Side-chain requirements of a minibinder against a thioredoxin family protein

The site on this thioredoxin family protein from Pseudomonadota poses a mixed chemical problem: a binder must cover small nonpolar side chains and tyrosine rings while accommodating flexible positive charges and exposed backbone. The starting design is a helical minibinder of 67 residues. All structures and binding outcomes described here are computed, not measured.

Target sequence: MPTETPELFKDFSAPSLVLPGVDGSSVDLYESINRHQPKAFLVMFICNHCPYVKAILTKLVIEGQKLSKAGIPIFAICSNDAEEYPEDSFENMKLIAARYKFPFPYLRDETQKVAKDFGAVCTPDFFGFNSHKILKYRGRLDDSGKIYKEGGKSELTEAMIEIAQTGTYKKPQIPSIGCSIKWKNP

Starting design: QSPSEDEFEARFDQLMAHIEILADFRENGGAEDEEEYRQLLQNILDLRKDFASNEEGREFMIRKLAQ

The two are predicted to dock like this:
């Protein structure tokens, strides 16, 4: 059953996180932001098994490359219960990141605390923040959600660039649709 | 896996994902409207064509289905 993301909660501040990445590093969100001083950054919840992620993953990587070149860091997180969903294991996260050549870290949220702190509900779930760590985008990648369209505009990319330039985004935000996050203790 | 194998694996994932989304769409009483349904079906047909249209794609599919 697909899940839609909620409307953006006004004035939500990005929680801190420190998570292991598939490259063997430990990624500290606040440390990275303080070091790089970006004008916007993206935290997104994805996984390996969800068809709604798989359907858009090639496009997401292309858009992620654009955002990285624009100085907008991205942090991808998998929070799913990997015991019940073995495809979402850390080893398979390594495989997927390598197969698709992720231009961003792919982080394991083993305790699911980070997903809960962000209020993540599904995969994919995108959280676009401005330079003050205030949530300004909680919408979909583009109009290729359930319906794949080659060459379509990315609403996420447009929003993140505008947030980097102006600190906000005023256009309507269409919910992301995905698989519910697979909680260990539902 | 070689670069071409990774690319075919990603395309296969995308194809299977669209088939699963179409099945979910039908099961949950999604819109039978012409635009959403036609686009999902068209995406599946387009992705299948990528495998049928050349020898590497056909060979990949044969190996994949043998697993």
């Amino acid at each position: 059953m697909p899940t839609e993301t909620p409307e953006l909660f006004k004035d939500f501040s990005a929680p801190s996180l420190v998570l292991p990445g598939v490259d063997g590093s430990s990624v500290d969100l606040y440390e990275s932001i303080n070091r790089h001083q970006p004008k916007a950054f993206l935290v997104m919840f994805i996984c390996n098994h969800c068809p709604y992620v798989k359907a858009i993953l090639t496009k997401l990587v292309i858009e992620g490359q654009k955002l990285s070149k624009a100085g907008i860091p991205i942090f991808a997180i998998c929070s799913n219960d990997a015991e019940e969903y073995p495809e979402d294991s850390f080893e398979n996260m390594k495989l997927i990141a390598a197969r698709y050549k992720f231009p961003f870290p792919y982080l394991r949220d083993e305790t699911q605390k980070v997903a809960k702190d962000f209020g993540a509900v599904c995969t994919p779930d995108f959280f676009g923040f401005n330079s003050h760590k205030i949530l300004k985008y909680r919408g979909r990648l583009d109009d290729s959600g359930k319906i794949y369209k080659e060459g379509g505009k990315s609403e996420l990319t447009e929003a993140m660039i505008e947030i980097a330039q102006t600190g906000t985004y005023k256009k309507p935000q269409i919910p992301s649709i995905g698989c519910s996050i697979k909680w260990k203790n539902p | 896996q070689s670069p071409s194998e990774d690319e075919f694996e990603a395309r296969f994932d995308q194809l299977m994902a669209h088939i699963e989304i179409l099945a979910d769409f039908r099961e949950n009483g999604g819109a039978e409207d012409e635009e959403e349904y036609r686009q999902l079906l068209q995406n599946i047909l387009d992705l299948r064509k990528d495998f049928a249209s050349n020898e590497e794609g056909r060979e990949f599919m044969i190996r994949k289905l043998a697993q």

The binder's first helix runs from the target's Arg99 and Tyr100 across a helical patch formed by Pro51, Tyr52, Lys54 and Ala55. Its second helix meets the target loop spanning Ser144 to Tyr148. Every mutation is in the binder, and each variant is built on the best design so far.

The variant E9H+I21Y alters two positions in the first helix, where Glu9 rests against the target's Arg99 and Ile21 against its Pro51 and Tyr52. The predicted effect on target engagement is a large reduction. The variant cannot be placed reliably on the target, and the contribution of each mutation is unresolved.

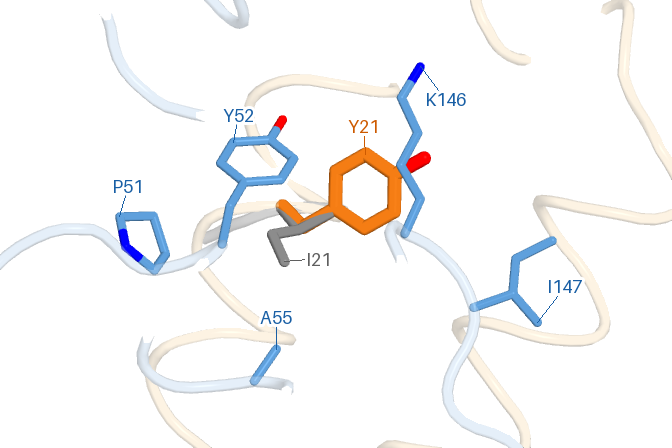
I21Y, overlaid on the earlier design's pose near the target's Pro51, Tyr52 and Lys146, with the old side chain in gray, the new one in orange and target residues in blue. The close-ups each come from a single predicted structure, whose polar contacts are dashed; the discussion ignores those that don't recur across predictions.

Consider A10L, which enlarges an alanine touching the target's Tyr100. Predicted affinity is neither appreciably raised nor lowered, and the mutation is not kept. Leucine reaches both Arg99 and Tyr100, but the binder shifts and its Asp24 loses a hydrogen bond to the target's Tyr52. Gains and losses may cancel.

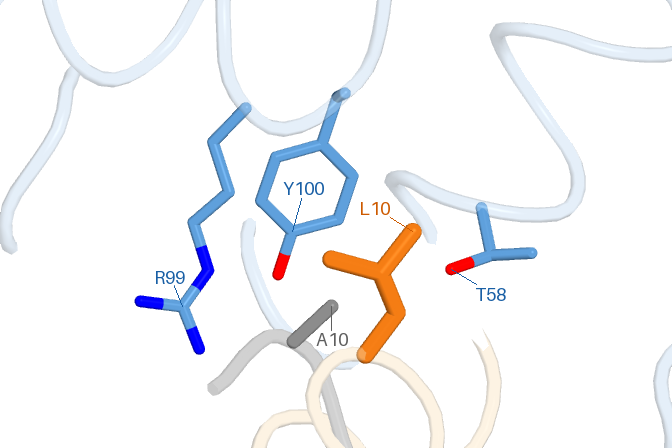
A10L beside the target's Thr58, Arg99 and Tyr100.

Ala17 of the binder lies against the target's Pro51, Lys54 and Ala55. If we introduce A17M, the prediction is much looser binding. No dependable pose emerges, probably because the helices approach too closely here to admit a long side chain.

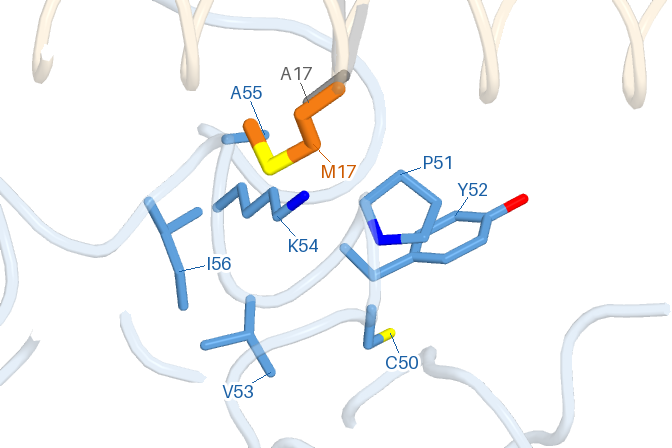
A17M, overlaid on the earlier design's pose, with the target's Pro51, Lys54 and Ala55.

A10I places a β-branched residue where alanine touches the target's Tyr100. This variant's predicted affinity increases, and it becomes the best design so far. Isoleucine contacts Arg99 and Tyr100, the salt bridge to Arg99 passes from the binder's Asp13 to its Asp6, and the binder's Gln14 moves its hydrogen bond from the target's Ala55 backbone to Thr58. Since leucine reaches the same residues without benefit, shape probably matters as well as hydrophobicity.

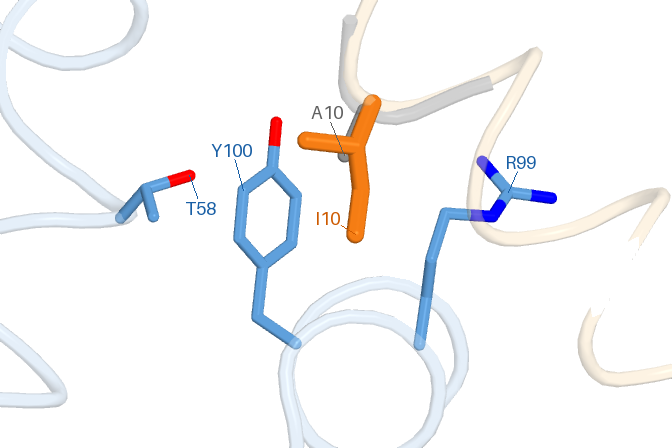
A10I beside the target's Thr58, Arg99 and Tyr100.

A31R changes a binder loop residue that has no lasting contact with the target. The computed effect is improved engagement, and the mutation is carried forward. Arginine also stays clear of the target, and the binder's Phe25 loses contact with the target's Lys146, so the contacts do not explain the gain.

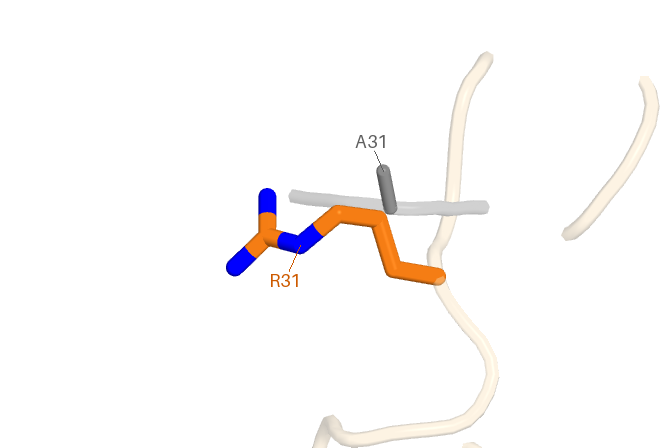
A31R, with no target residue close enough to be drawn.

Consider E36D in the second helix, where glutamate forms a salt bridge with the target's Lys146 and touches Ile147. Predicted affinity is essentially unchanged, and Glu36 stays. Aspartate preserves the salt bridge, suggesting that the flexible lysine can meet a carboxylate at either length.

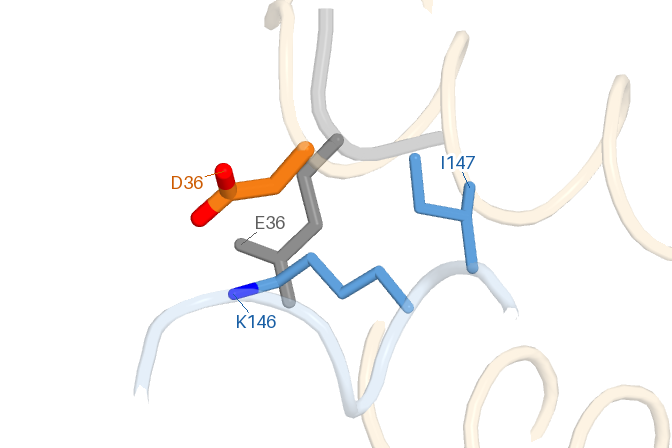
E36D with the target's Lys146 and Ile147.

The binder's Glu9 lies along the target's Arg99. With E9D, we expect looser binding. Aspartate still touches Arg99, but the binder's Asp13, while regaining its salt bridge to that arginine, loses its contact with the target's Lys54 and its hydrogen bond to Tyr100. The binder's Gln1 also loses a hydrogen bond to Arg99. The shorter side chain may unsettle this polar cluster, and aspartate is generally less suited to helices.

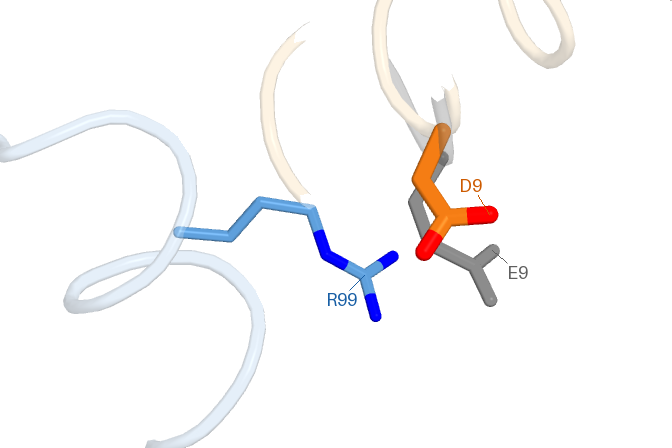
E9D with the target's Arg99.

A17E puts a charge in place of the alanine facing the target's Pro51, Lys54 and Ala55. The variant's modelled affinity decreases sharply. The binder adopts a different pose, in which glutamate touches only Ala55. Together with the methionine result, this suggests a lack of room whatever the polarity of the side chain.

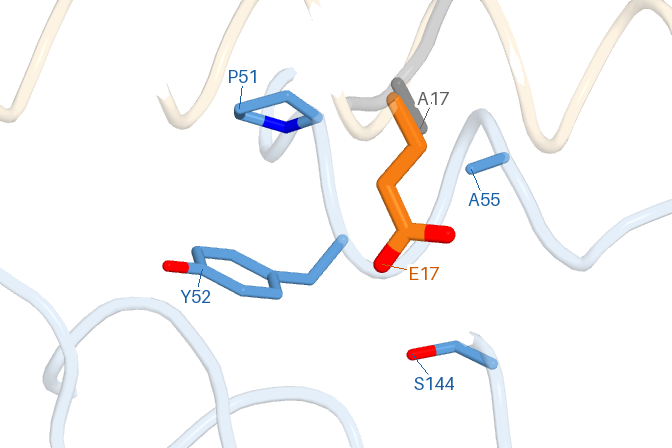
A17E, with the old binder overlaid on the new pose, near the target's Pro51, Tyr52 and Ala55.

I21W replaces an isoleucine that now contacts the target's Pro51, Tyr52 and Lys146. Predicted engagement is reduced relative to the best design so far. Tryptophan touches Tyr52, Ala55, Gly145 and Lys146 but leaves Pro51, and the binder's Gln1 and Asp13 lose contacts farther along the helix. The large ring probably fits the proline and tyrosine surface less well than a compact aliphatic group.

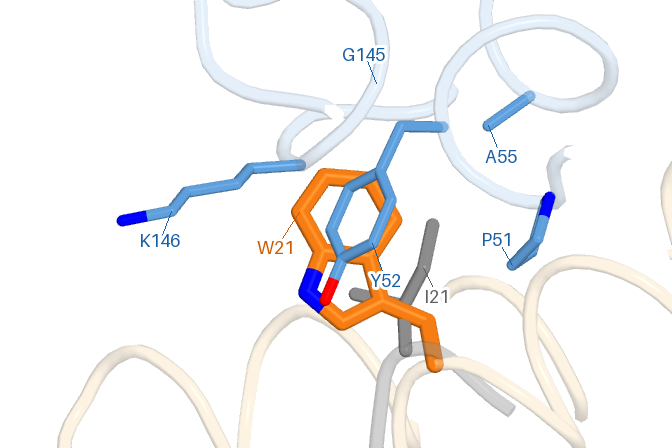
I21W among the target's Pro51, Tyr52, Ala55, Gly145 and Lys146.

Consider E9Q+H18F, in which the original glutamate touches the target's Arg99 and the histidine its Ala55. Predicted affinity is raised, and both mutations are carried forward. Gln9 keeps the Arg99 contact, while Phe18 spans the target's Ala55, Gly145 and Tyr148. The binder's Gln14 regains its hydrogen bond to the Ala55 backbone, and its Asn43 gains one to the backbone of the target's Lys146. A nonpolar ring joining the target's helix and loop is a plausible source of the gain, although neither mutation is tested alone.

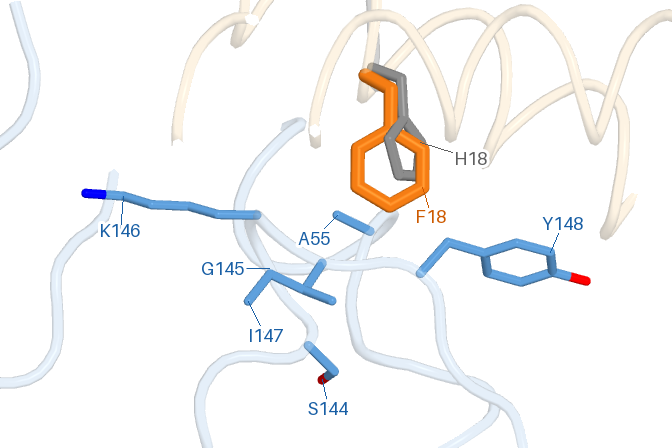
H18F with the target's Ala55 and its loop from Ser144 to Tyr148.

The binder's Gln14 now bonds to the target's Ala55 backbone and touches Tyr148, while Phe18 covers Ala55, Gly145 and Tyr148. If we introduce Q14F+F18I, the model gives much looser binding. Phe14 still touches Ala55 and Tyr148 but cannot donate the hydrogen bond, and Ile18 makes no persistent contact. The binder's Asn43 and Leu47 also lose contacts with the target loop. Either mutation, or both, could be responsible.

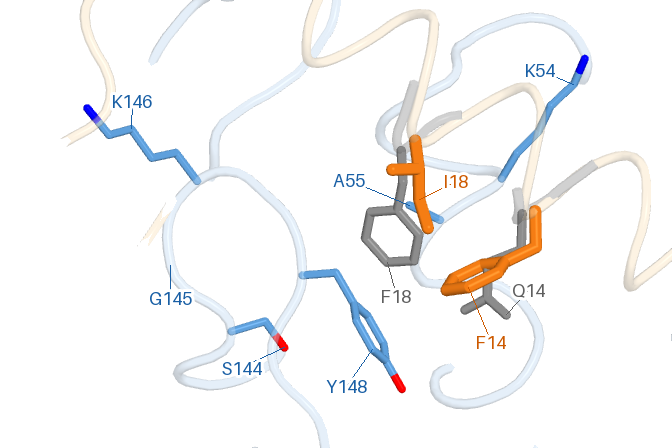
Q14F+F18I near the target's Ala55, Gly145 and Tyr148.

Y37R alters a second-helix tyrosine with no stable target contact. This variant's predicted affinity decreases. Arginine makes no such contact either, but the binder's Asn43 loses its hydrogen bonds to the backbone of the target's Lys146 and Tyr148. The tyrosine may help position the second helix.

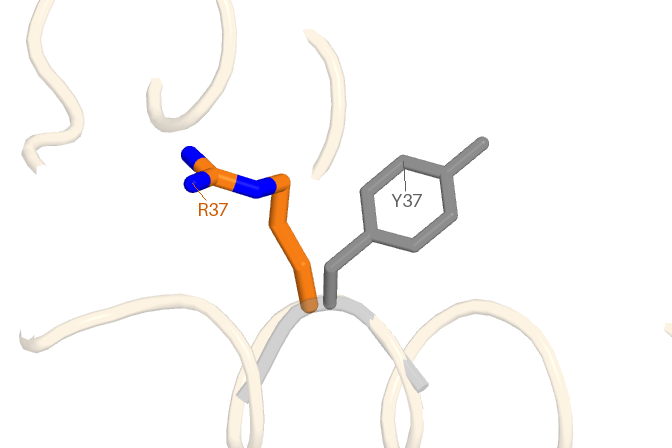
Y37R, with no target residue within drawing range.

E32F replaces a binder loop glutamate that does not regularly touch the target. The computed effect is reduced engagement. Phenylalanine finds no partner, while the binder's Gln14 and Asn43 lose contact with the target's Tyr148 and Ile147, respectively. The effect appears indirect, perhaps through a change in the binder's loop.

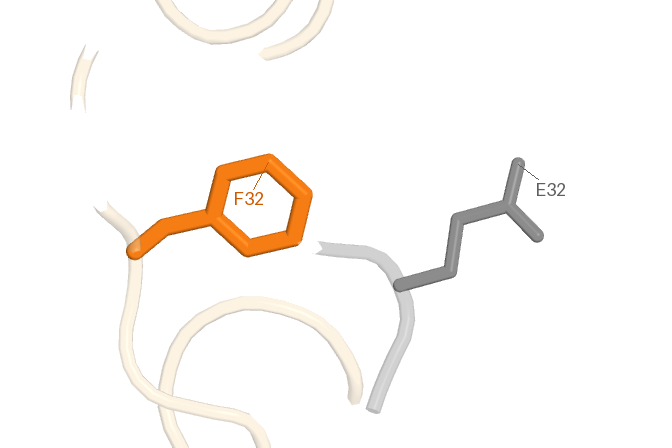
E32F, with the old binder overlaid on the new pose and no target residue close enough to be drawn.

Consider E32F+E36D, which changes both that loop glutamate and the one paired with the target's Lys146. Predicted affinity is lowered. The binder shifts, Phe32 reaches the target's Lys146 and Ile147, and Asp36 maintains the salt bridge. However, the binder's Gln14 and Asn43 again lose contacts with the target loop, and the new packing apparently does not compensate.

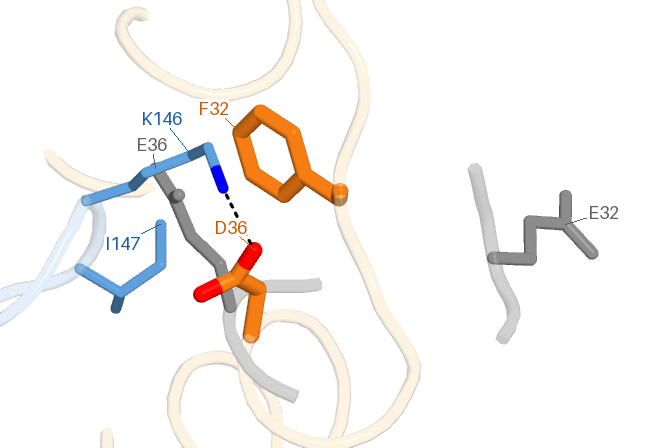
E32F+E36D beside the target's Lys146 and Ile147.

The binder's Gln14 touches the target's Ala55 and Tyr148 and bonds to the Ala55 backbone. If we introduce Q14R, binding is predicted to hold about steady, and glutamine is retained. Arginine preserves these interactions and adds a salt bridge to the target's Glu150. That pair may contribute little because both charges must give up hydration to form it.

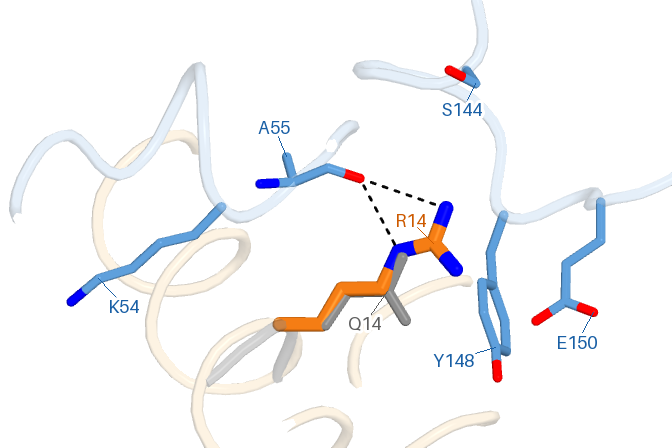
Q14R with the target's Ala55, Tyr148 and Glu150.

E20M+E32F replaces a glutamate resting on the target's Pro51 and the loop glutamate that lacks a target partner. The variant's modelled affinity decreases. Met20 still touches Pro51, Phe32 has no lasting contact, and the binder's Leu47 leaves the target's Tyr148. Because E32F alone also lowers the prediction, the loss cannot be assigned to methionine.

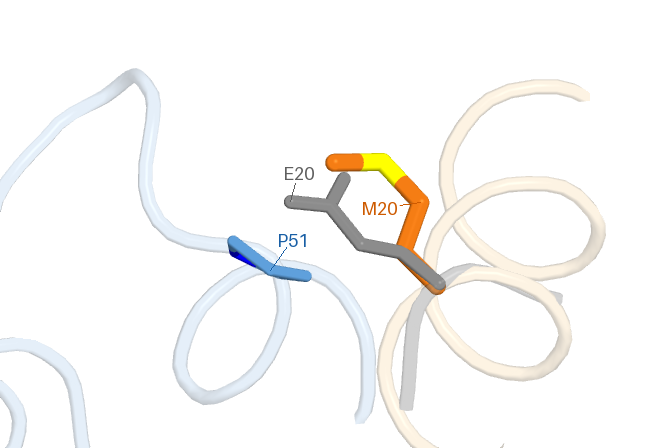
E20M with the target's Pro51.

Q14Y+E36D changes the glutamine that touches the target's Tyr148 and bonds to its Ala55 backbone, along with the glutamate paired with its Lys146. Predicted engagement is greatly reduced. Tyr14 lies against the target's Ala55 and Thr58, without the backbone hydrogen bond or the Tyr148 contact, while Asp36 keeps the salt bridge. E36D alone is roughly neutral in an earlier background, making tyrosine the likelier cause.

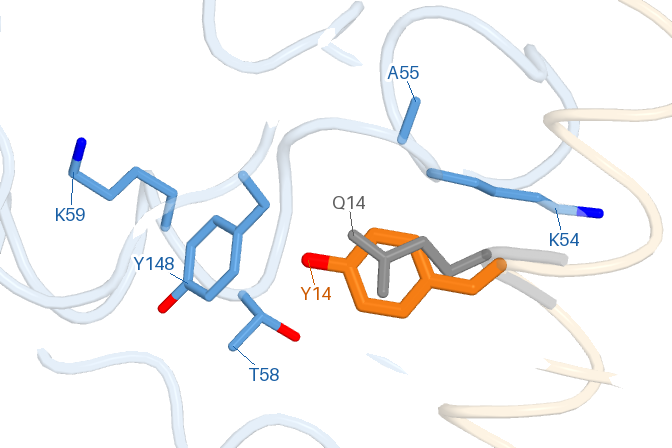
Q14Y near the target's Ala55, Thr58 and Tyr148.

The best design overall carries E9Q+A10I+H18F+A31R. It has a confidently modelled interface and is predicted to bind far better than the starting design.

Final design: QSPSEDEFQIRFDQLMAFIEILADFRENGGREDEEEYRQLLQNILDLRKDFASNEEGREFMIRKLAQ

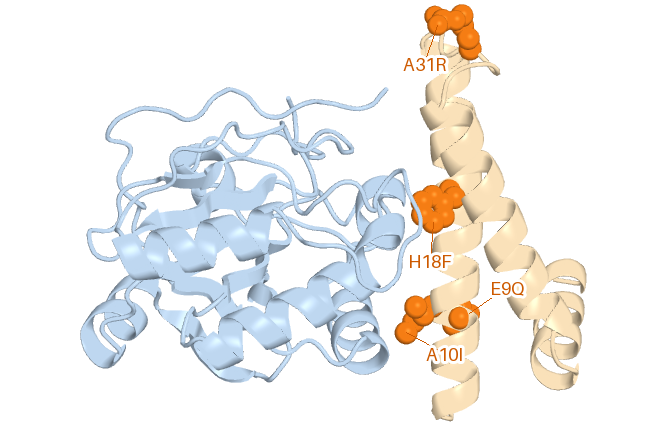
The final complex, with the target in pale blue, the binder in pale orange and side chains that differ from the start as orange spheres.

The predictions favor a first helix whose side chains closely match the space available. Position 10 suits isoleucine against the target's Arg99 and Tyr100, with the binder's Asp6 and Gln9 also engaging Arg99. Position 17 favors alanine over the target's Pro51, Lys54 and Ala55, and position 21 a compact aliphatic residue against Pro51 and Tyr52. Phenylalanine at 18 links the target's Ala55 to Gly145 and Tyr148, though its benefit is seen only alongside Gln9. Position 14 suits a flexible hydrogen-bond donor, glutamine or arginine, able to reach the Ala55 backbone.

On the second helix, the favored arrangement has an acidic residue at 36 for the target's Lys146, and Asn43 bonded to the backbone of the target loop. Away from the interface, the predictions prefer arginine at 31, glutamate at 32 and tyrosine at 37. They disfavor long side chains at 17, tryptophan at 21, aspartate at 9, phenylalanine at 32 and arginine at 37, and probably also aromatic rings at 14, which appear only in paired mutations.